# Mutating a nanobody against an AraC family regulator

The target was an AraC family transcriptional regulator from Eubacteriales, possibly a single domain of the protein. Its binding site combined a short helical stretch, several strands and the neighbouring loops.

Target sequence: MEIVDVKRENCPAARLIGKSYAQGPDWGQWWSNGWFGKLEALRSLEFNGDAYIGAVHIVDGAPEYWIGRLFPAGTRAPEGFGYVDIEPQEYAVCYLRDREGSDGFYTMDTHNMCLNELSLRGYKRREDSWCLERYNCPRFTTPDENGDIILDYAIAIEK

Starting nanobody: EVQLVESGGGLVQPGGSLTLSCAASGFTFEIFQAAWYRQAPGKKRELVAGVDKGGGTLYMDSVKGRFTISRDNAKNSVYLQMNSLRAEDTAVYYCAASETGGSIWAFDYWGQGTLVTVSS

Predicted complex (target, then binder):
Amino acid sequence: MEIVDVKRENCPAARLIGKSYAQGPDWGQWWSNGWFGKLEALRSLEFNGDAYIGAVHIVDGAPEYWIGRLFPAGTRAPEGFGYVDIEPQEYAVCYLRDREGSDGFYTMDTHNMCLNELSLRGYKRREDSWCLERYNCPRFTTPDENGDIILDYAIAIEK
Amino acid sequence: EVQLVESGGGLVQPGGSLTLSCAASGFTFEIFQAAWYRQAPGKKRELVAGVDKGGGTLYMDSVKGRFTISRDNAKNSVYLQMNSLRAEDTAVYYCAASETGGSIWAFDYWGQGTLVTVSS
């Protein structure tokens, strides 16, 4: 796994619509139930693009994990979905490259490498705030000629 | 069947040290990530520290520099060395584990907990 780029990207006030998980998220359930298709019918934020979002923030010391998509504030959640409102955020987005199927994207070392990179660039992480796994199409969903994909790892920063 | 058993909790004075242990069984521990969580009375369970299968570590800011998580794959065990203990560290401490390959924030298996009390 390597960090191939870091960009500062702004997200306006957003509503993350999806499902929250106190323990292990179940991505297979999303595909088998067609839940992403229901959310794709709604107009998402530009920051979201065609991506599916895995998102975490710390609430009273505990991680709260979401699977969903990012919409304009006030977007009505379809029946069966919850939501959390996110204030306008600036993110440092780390673009992570590794082989398709690698678990190198999902290690604590990778998270710490991203935090160190932010520090080296003078970015200050917003404590206990959002980290987003932005599963963009096609850079995450379609391997390049070397079998590599890119995961967007967005870390909320202070302005 | 996956089992996690915590031990090493007890009463300790502020500024003191304590080592927690978590013994794992029923799975191939070396391919798992592990973490310590804690829950103080009347509060939600919070992440304290994590260690992945490669030995990479993560700490919450409140414990960074005072606590050290480690693993011993030969003993199927995870440890939490707690130094410079404070009253706010009083909690039930839980060991958690999950297969690597998902989010570092999510854990499938949990122990029963061990109580740590920091009081003069």

All structures and outcomes here were computed predictions, not laboratory measurements. Residues are numbered sequentially along each chain, without an antibody scheme.

At the start, the binder's CDR2 and CDR3 converged on target M108, while binder framework residue L47 shared a backbone hydrogen bond with target G61. Each design was made from the current lead, initially this nanobody, and compared with it.

## 1. F107R

Binder F107, in CDR3, grazed target Q23, G24 and M108. Mutation to arginine was predicted to be deleterious and was dropped. The nanobody could no longer be placed reliably, so new contacts were unknown. The aromatic ring may have been supporting the loop's shape.

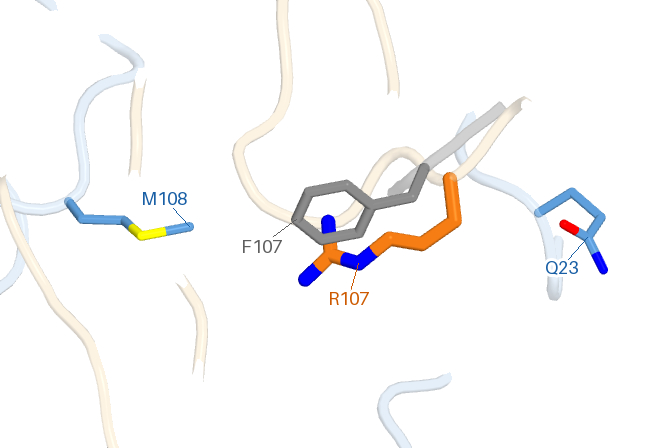
F107R near target Q23 and M108, with the old side chain gray, the new one orange and target residues blue. Only one of the repeated predictions is pictured each time, with dashes for its possible hydrogen bonds; the text follows the consensus of the predictions, so the two can differ.

## 2. S103L

Leucine replaced the binder's CDR3 residue S103, which rested against target Y65. The design scored below the current lead. Its binding position was uncertain; perhaps a branched, nonpolar side chain did not fit where the small serine had sat.

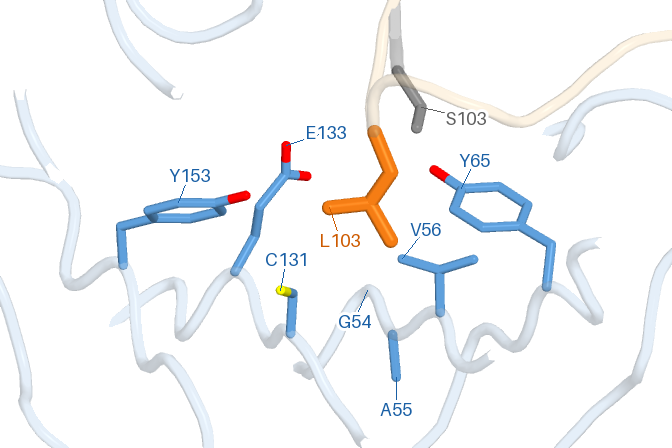
S103L with target V56, Y65, E133 and Y153.

## 3. K53N, G102M and F107K

Binder K53, in CDR2, formed a salt bridge with target D103. In CDR3, G102 brushed target Y106, and F107 lay at the edge of target Q23, G24 and M108. Mutating all three reduced predicted binding. No dependable complex emerged, and the effects could not be separated, although F107K echoed the earlier exchange of a ring for a positive charge.

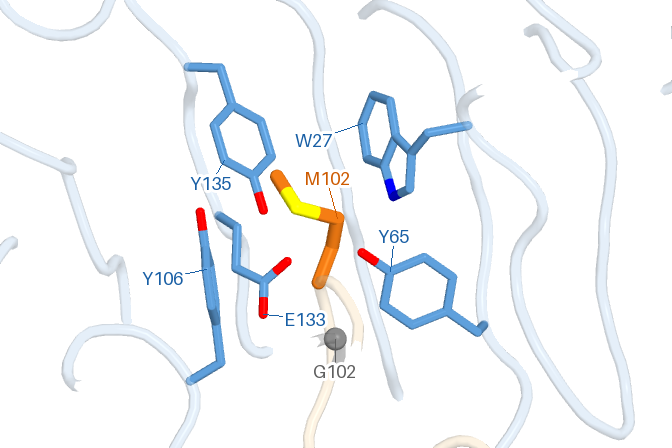
G102M with target W27, Y106 and Y135.

## 4. V51A, I104L and W105Y

Binder V51, in CDR2, made marginal contact with target M108. In CDR3, I104 sat against target Y106, T107, M108 and H111, and W105 against target V56, P63 and H111. The triple mutant was inferior by the score, with no clear binding orientation. Even conservative changes may have spoiled the fit of the CDR3 pair, though V51A could also have contributed.

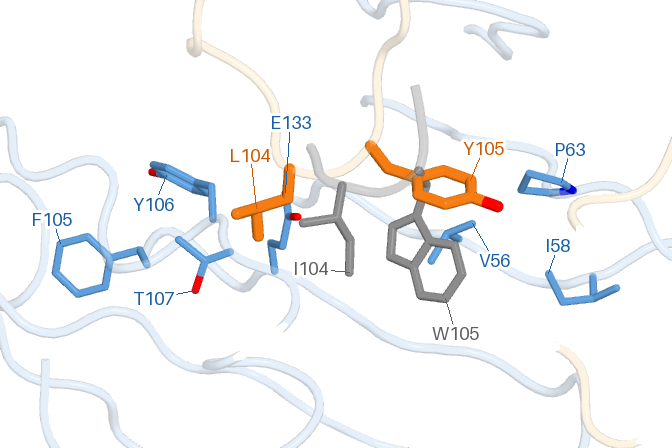
I104L and W105Y laid onto the earlier design's pose, with target V56, P63, Y106 and T107.

## 5. K53Y

Binder K53, the salt-bridge partner of target D103, became tyrosine. The mutation was predicted to be neutral, and the current lead stayed. The new ring leaned on target T107, suggesting that the salt bridge was either dispensable or roughly compensated by this packing.

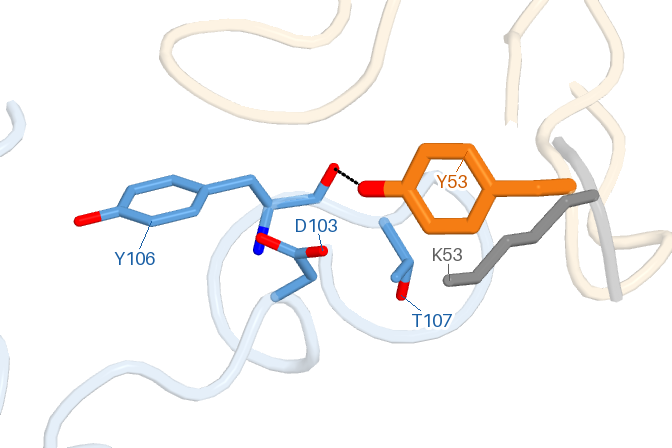
K53Y with target D103, Y106 and T107.

## 6. F107L

Binder F107, lightly touching target Q23, G24 and M108, was changed to leucine. Predicted binding was reduced, and the model gave no trustworthy contacts. Because leucine is also nonpolar, the position seemed to need a ring's size or flatness as well as hydrophobicity.

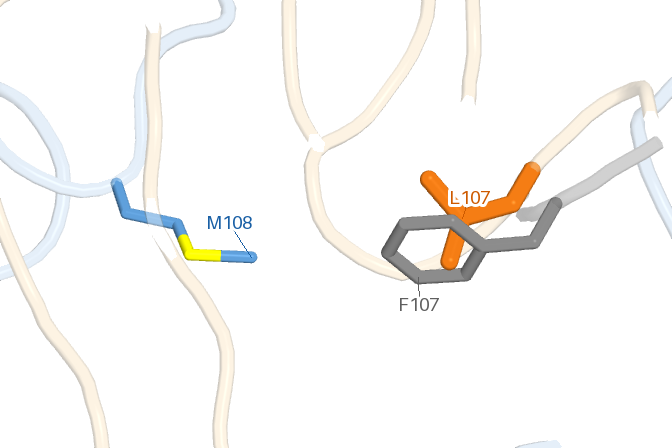
F107L beside target M108.

## 7. G56K

Lysine replaced binder G56, a CDR2 residue that skimmed target M108 and D109. This design scored below the current lead, and its placement was unresolved. Glycine permits tight spacing and unusual backbone angles, which may have mattered more than any attraction between lysine and target D109.

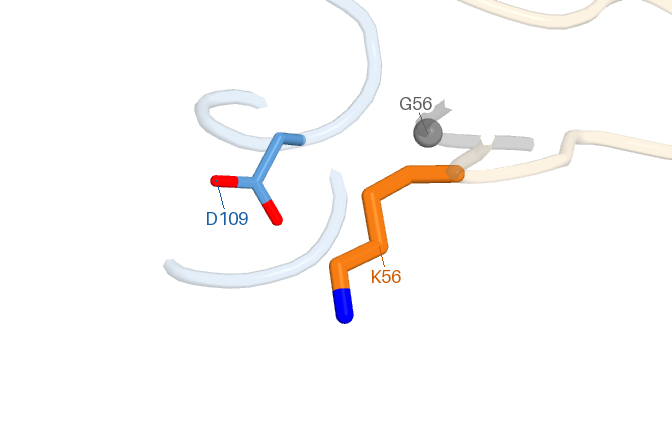
G56K beside target D109.

## 8. F107Y

This mutation added a hydroxyl to binder F107, at the fringe of target Q23, G24 and M108. It was predicted to be beneficial, and the design became the current lead.

The tyrosine only grazed target Q23 and M108. Elsewhere, binder D52 lost its hydrogen bond to the backbone of target D109, and binder A106 eased away from target G24. These contacts did not explain the gain, though the series suggested a preference for an aromatic ring.

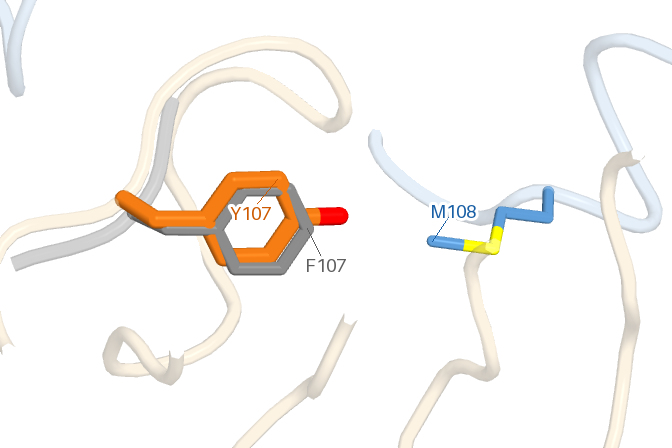
F107Y beside target M108.

## 9. S103L

With F107Y in place, binder S103 still lay against target Y65 and was again mutated to leucine. The result scored far below the current lead and had no reliable binding geometry. A loss in both backgrounds suggested that this position needed a small or polar residue.

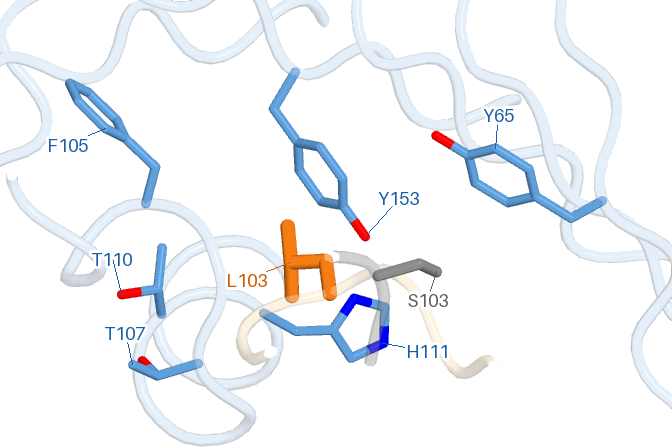
S103L laid onto the earlier design's pose, with target Y65, F105, H111 and Y153.

## 10. I104L

Binder I104, nestled against target T107, M108 and H111, was changed to leucine on its own. Predicted binding was greatly reduced, and the interface could not be modelled with confidence. Since the two residues are isomers, shape was the likely cause: isoleucine branches nearer the backbone, affecting both packing and loop conformation.

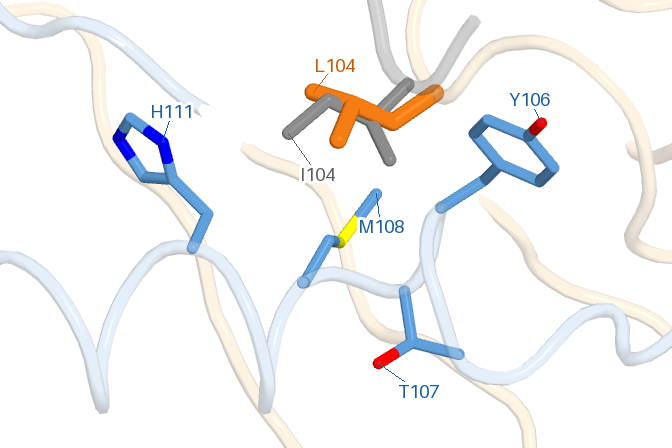
I104L with target Y106, T107, M108 and H111.

## 11. A106L

Leucine replaced binder A106, a CDR3 residue that just reached target Q23, G24 and P25. The design was superior by the score, so A106L joined F107Y in the current lead.

The leucine lay along the target stretch from Y21 to P25 and also met target Y65. It probably filled space that alanine had left open, burying nonpolar surface against the proline and tyrosine rings.

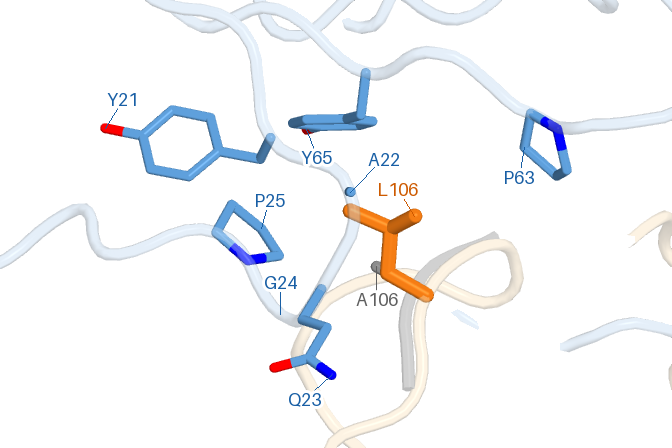
A106L with target Y21, A22, Q23, G24, P25 and Y65.

## 12. T57A, I104F and W105Y

The backbone of binder T57, in CDR2, hydrogen-bonded to target N112. Binder I104 contacted target Y106, T107, M108 and H111, while binder W105 covered target V56, P63 and H111. Together the mutations were predicted to be strongly deleterious, leaving no credible arrangement of the complex. Alanine could in principle keep a backbone bond, so the CDR3 changes were the likelier cause, but neither was isolated.

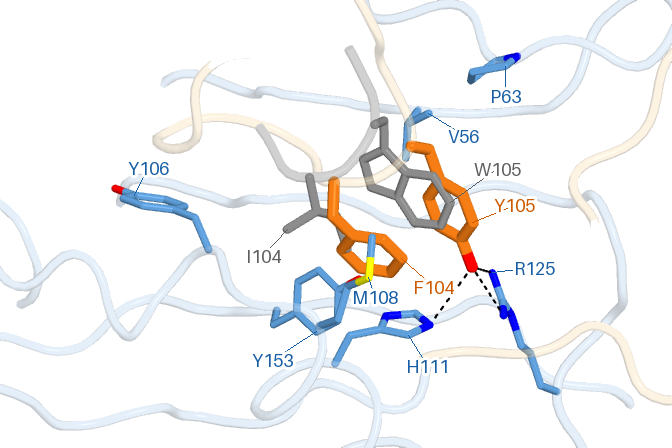
W105Y and I104F with target V56, P63, M108 and H111.

## 13. G50I

Binder G50, in CDR2 and scarcely touching target M108, became isoleucine. The design scored below the current lead and was set aside. The new side chain did pack against target M108, so the contacts did not account for the loss. Added bulk may have strained the surrounding structure.

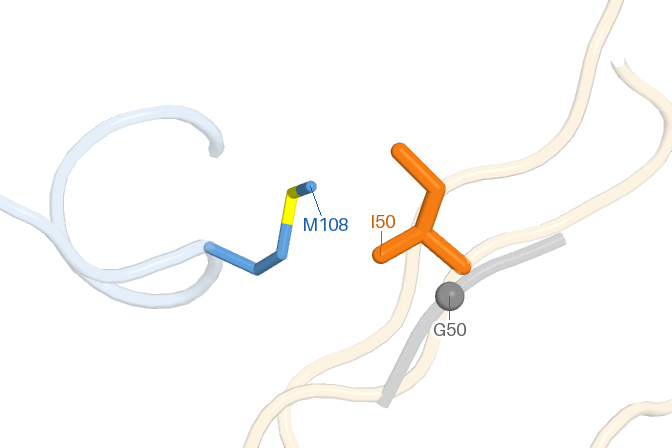
G50I beside target M108.

## 14. Q33H, A34W and D52W

In the binder's CDR1, Q33 brushed target Y106 and M108, and A34 brushed target M108. Binder D52, in CDR2, pressed against that methionine and hydrogen-bonded to its backbone, close to the like-charged target D109. Predicted binding was sharply reduced for the triple mutant, whose position on the target was uncertain. Crowding by two tryptophans or loss of the hydrogen bond could have been responsible.

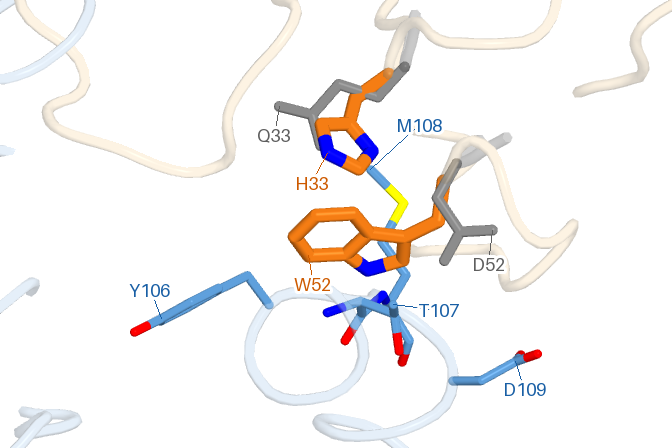
D52W and Q33H laid onto the earlier design's pose, with target Y106, T107, M108 and D109.

## 15. A34M, S98A and G102T

Binder A34 lightly touched target M108. In CDR3, S98 had no persistent target contact, and G102 grazed target Y106. Predicted binding was improved, and all three mutations were carried forward.

Binder T102 hydrogen-bonded to target W27 and settled against target Y106, while binder M34 and A98 made no lasting contact with the target. The like-charge approach between binder D52 and target D109 also disappeared. Threonine's hydroxyl and methyl offered a plausible explanation, but no single mutation could be credited.

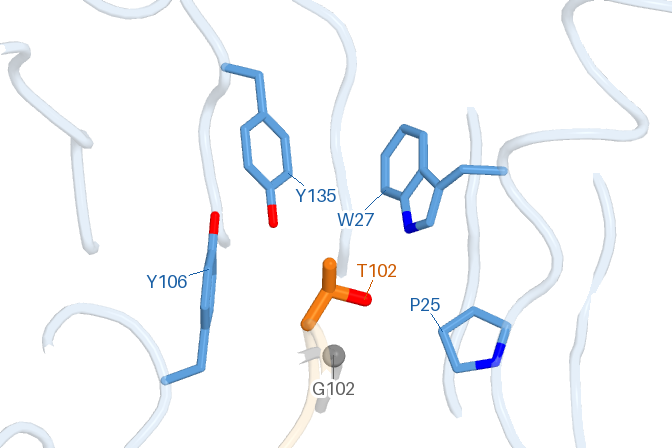
G102T with target P25, W27, Y106 and Y135.

## The final design

The best design carried A34M, S98A, G102T, A106L and F107Y. It scored far above the start, and its predicted interface was moderately confident.

Final sequence: EVQLVESGGGLVQPGGSLTLSCAASGFTFEIFQMAWYRQAPGKKRELVAGVDKGGGTLYMDSVKGRFTISRDNAKNSVYLQMNSLRAEDTAVYYCAAAETGTSIWLYDYWGQGTLVTVSS

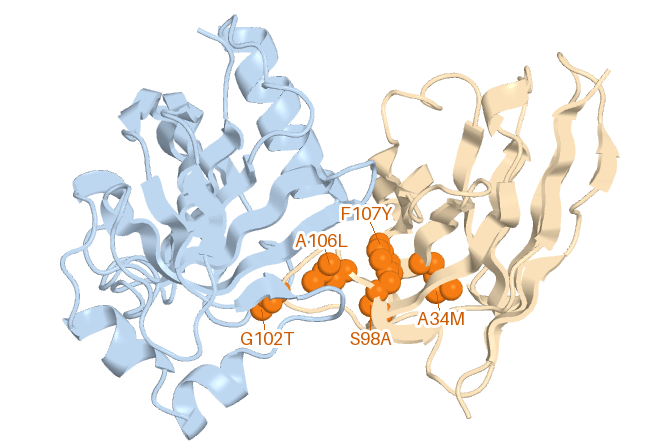
The whole final complex, with the target pale blue, the binder pale orange and side chains that differ from the start as orange spheres.

## What this target wants from a binder

The predictions favored a closely fitted, largely hydrophobic CDR3. Binder position 104 suited isoleucine, against target T107, M108 and H111, and position 106 suited leucine, against target Y21 to G24 and Y65. Binder W105 covered target V56, P63 and H111, although it was never mutated alone. Around this core, the favored binder residues were serine at 103, an aromatic ring at 107, preferably tyrosine, and threonine at 102 in combination with M34 and A98.

Outside CDR3, the modelled interface kept hydrogen bonds from binder D52, T57 and L47 to target M108, N112 and G61, respectively. Binder K44 and K53 formed salt bridges with target D60 and D103, though tyrosine served about equally at 53.

The predictions disfavored leucine at binder positions 103 and 104, nonaromatic residues at 107, and large side chains in place of binder G50 or G56.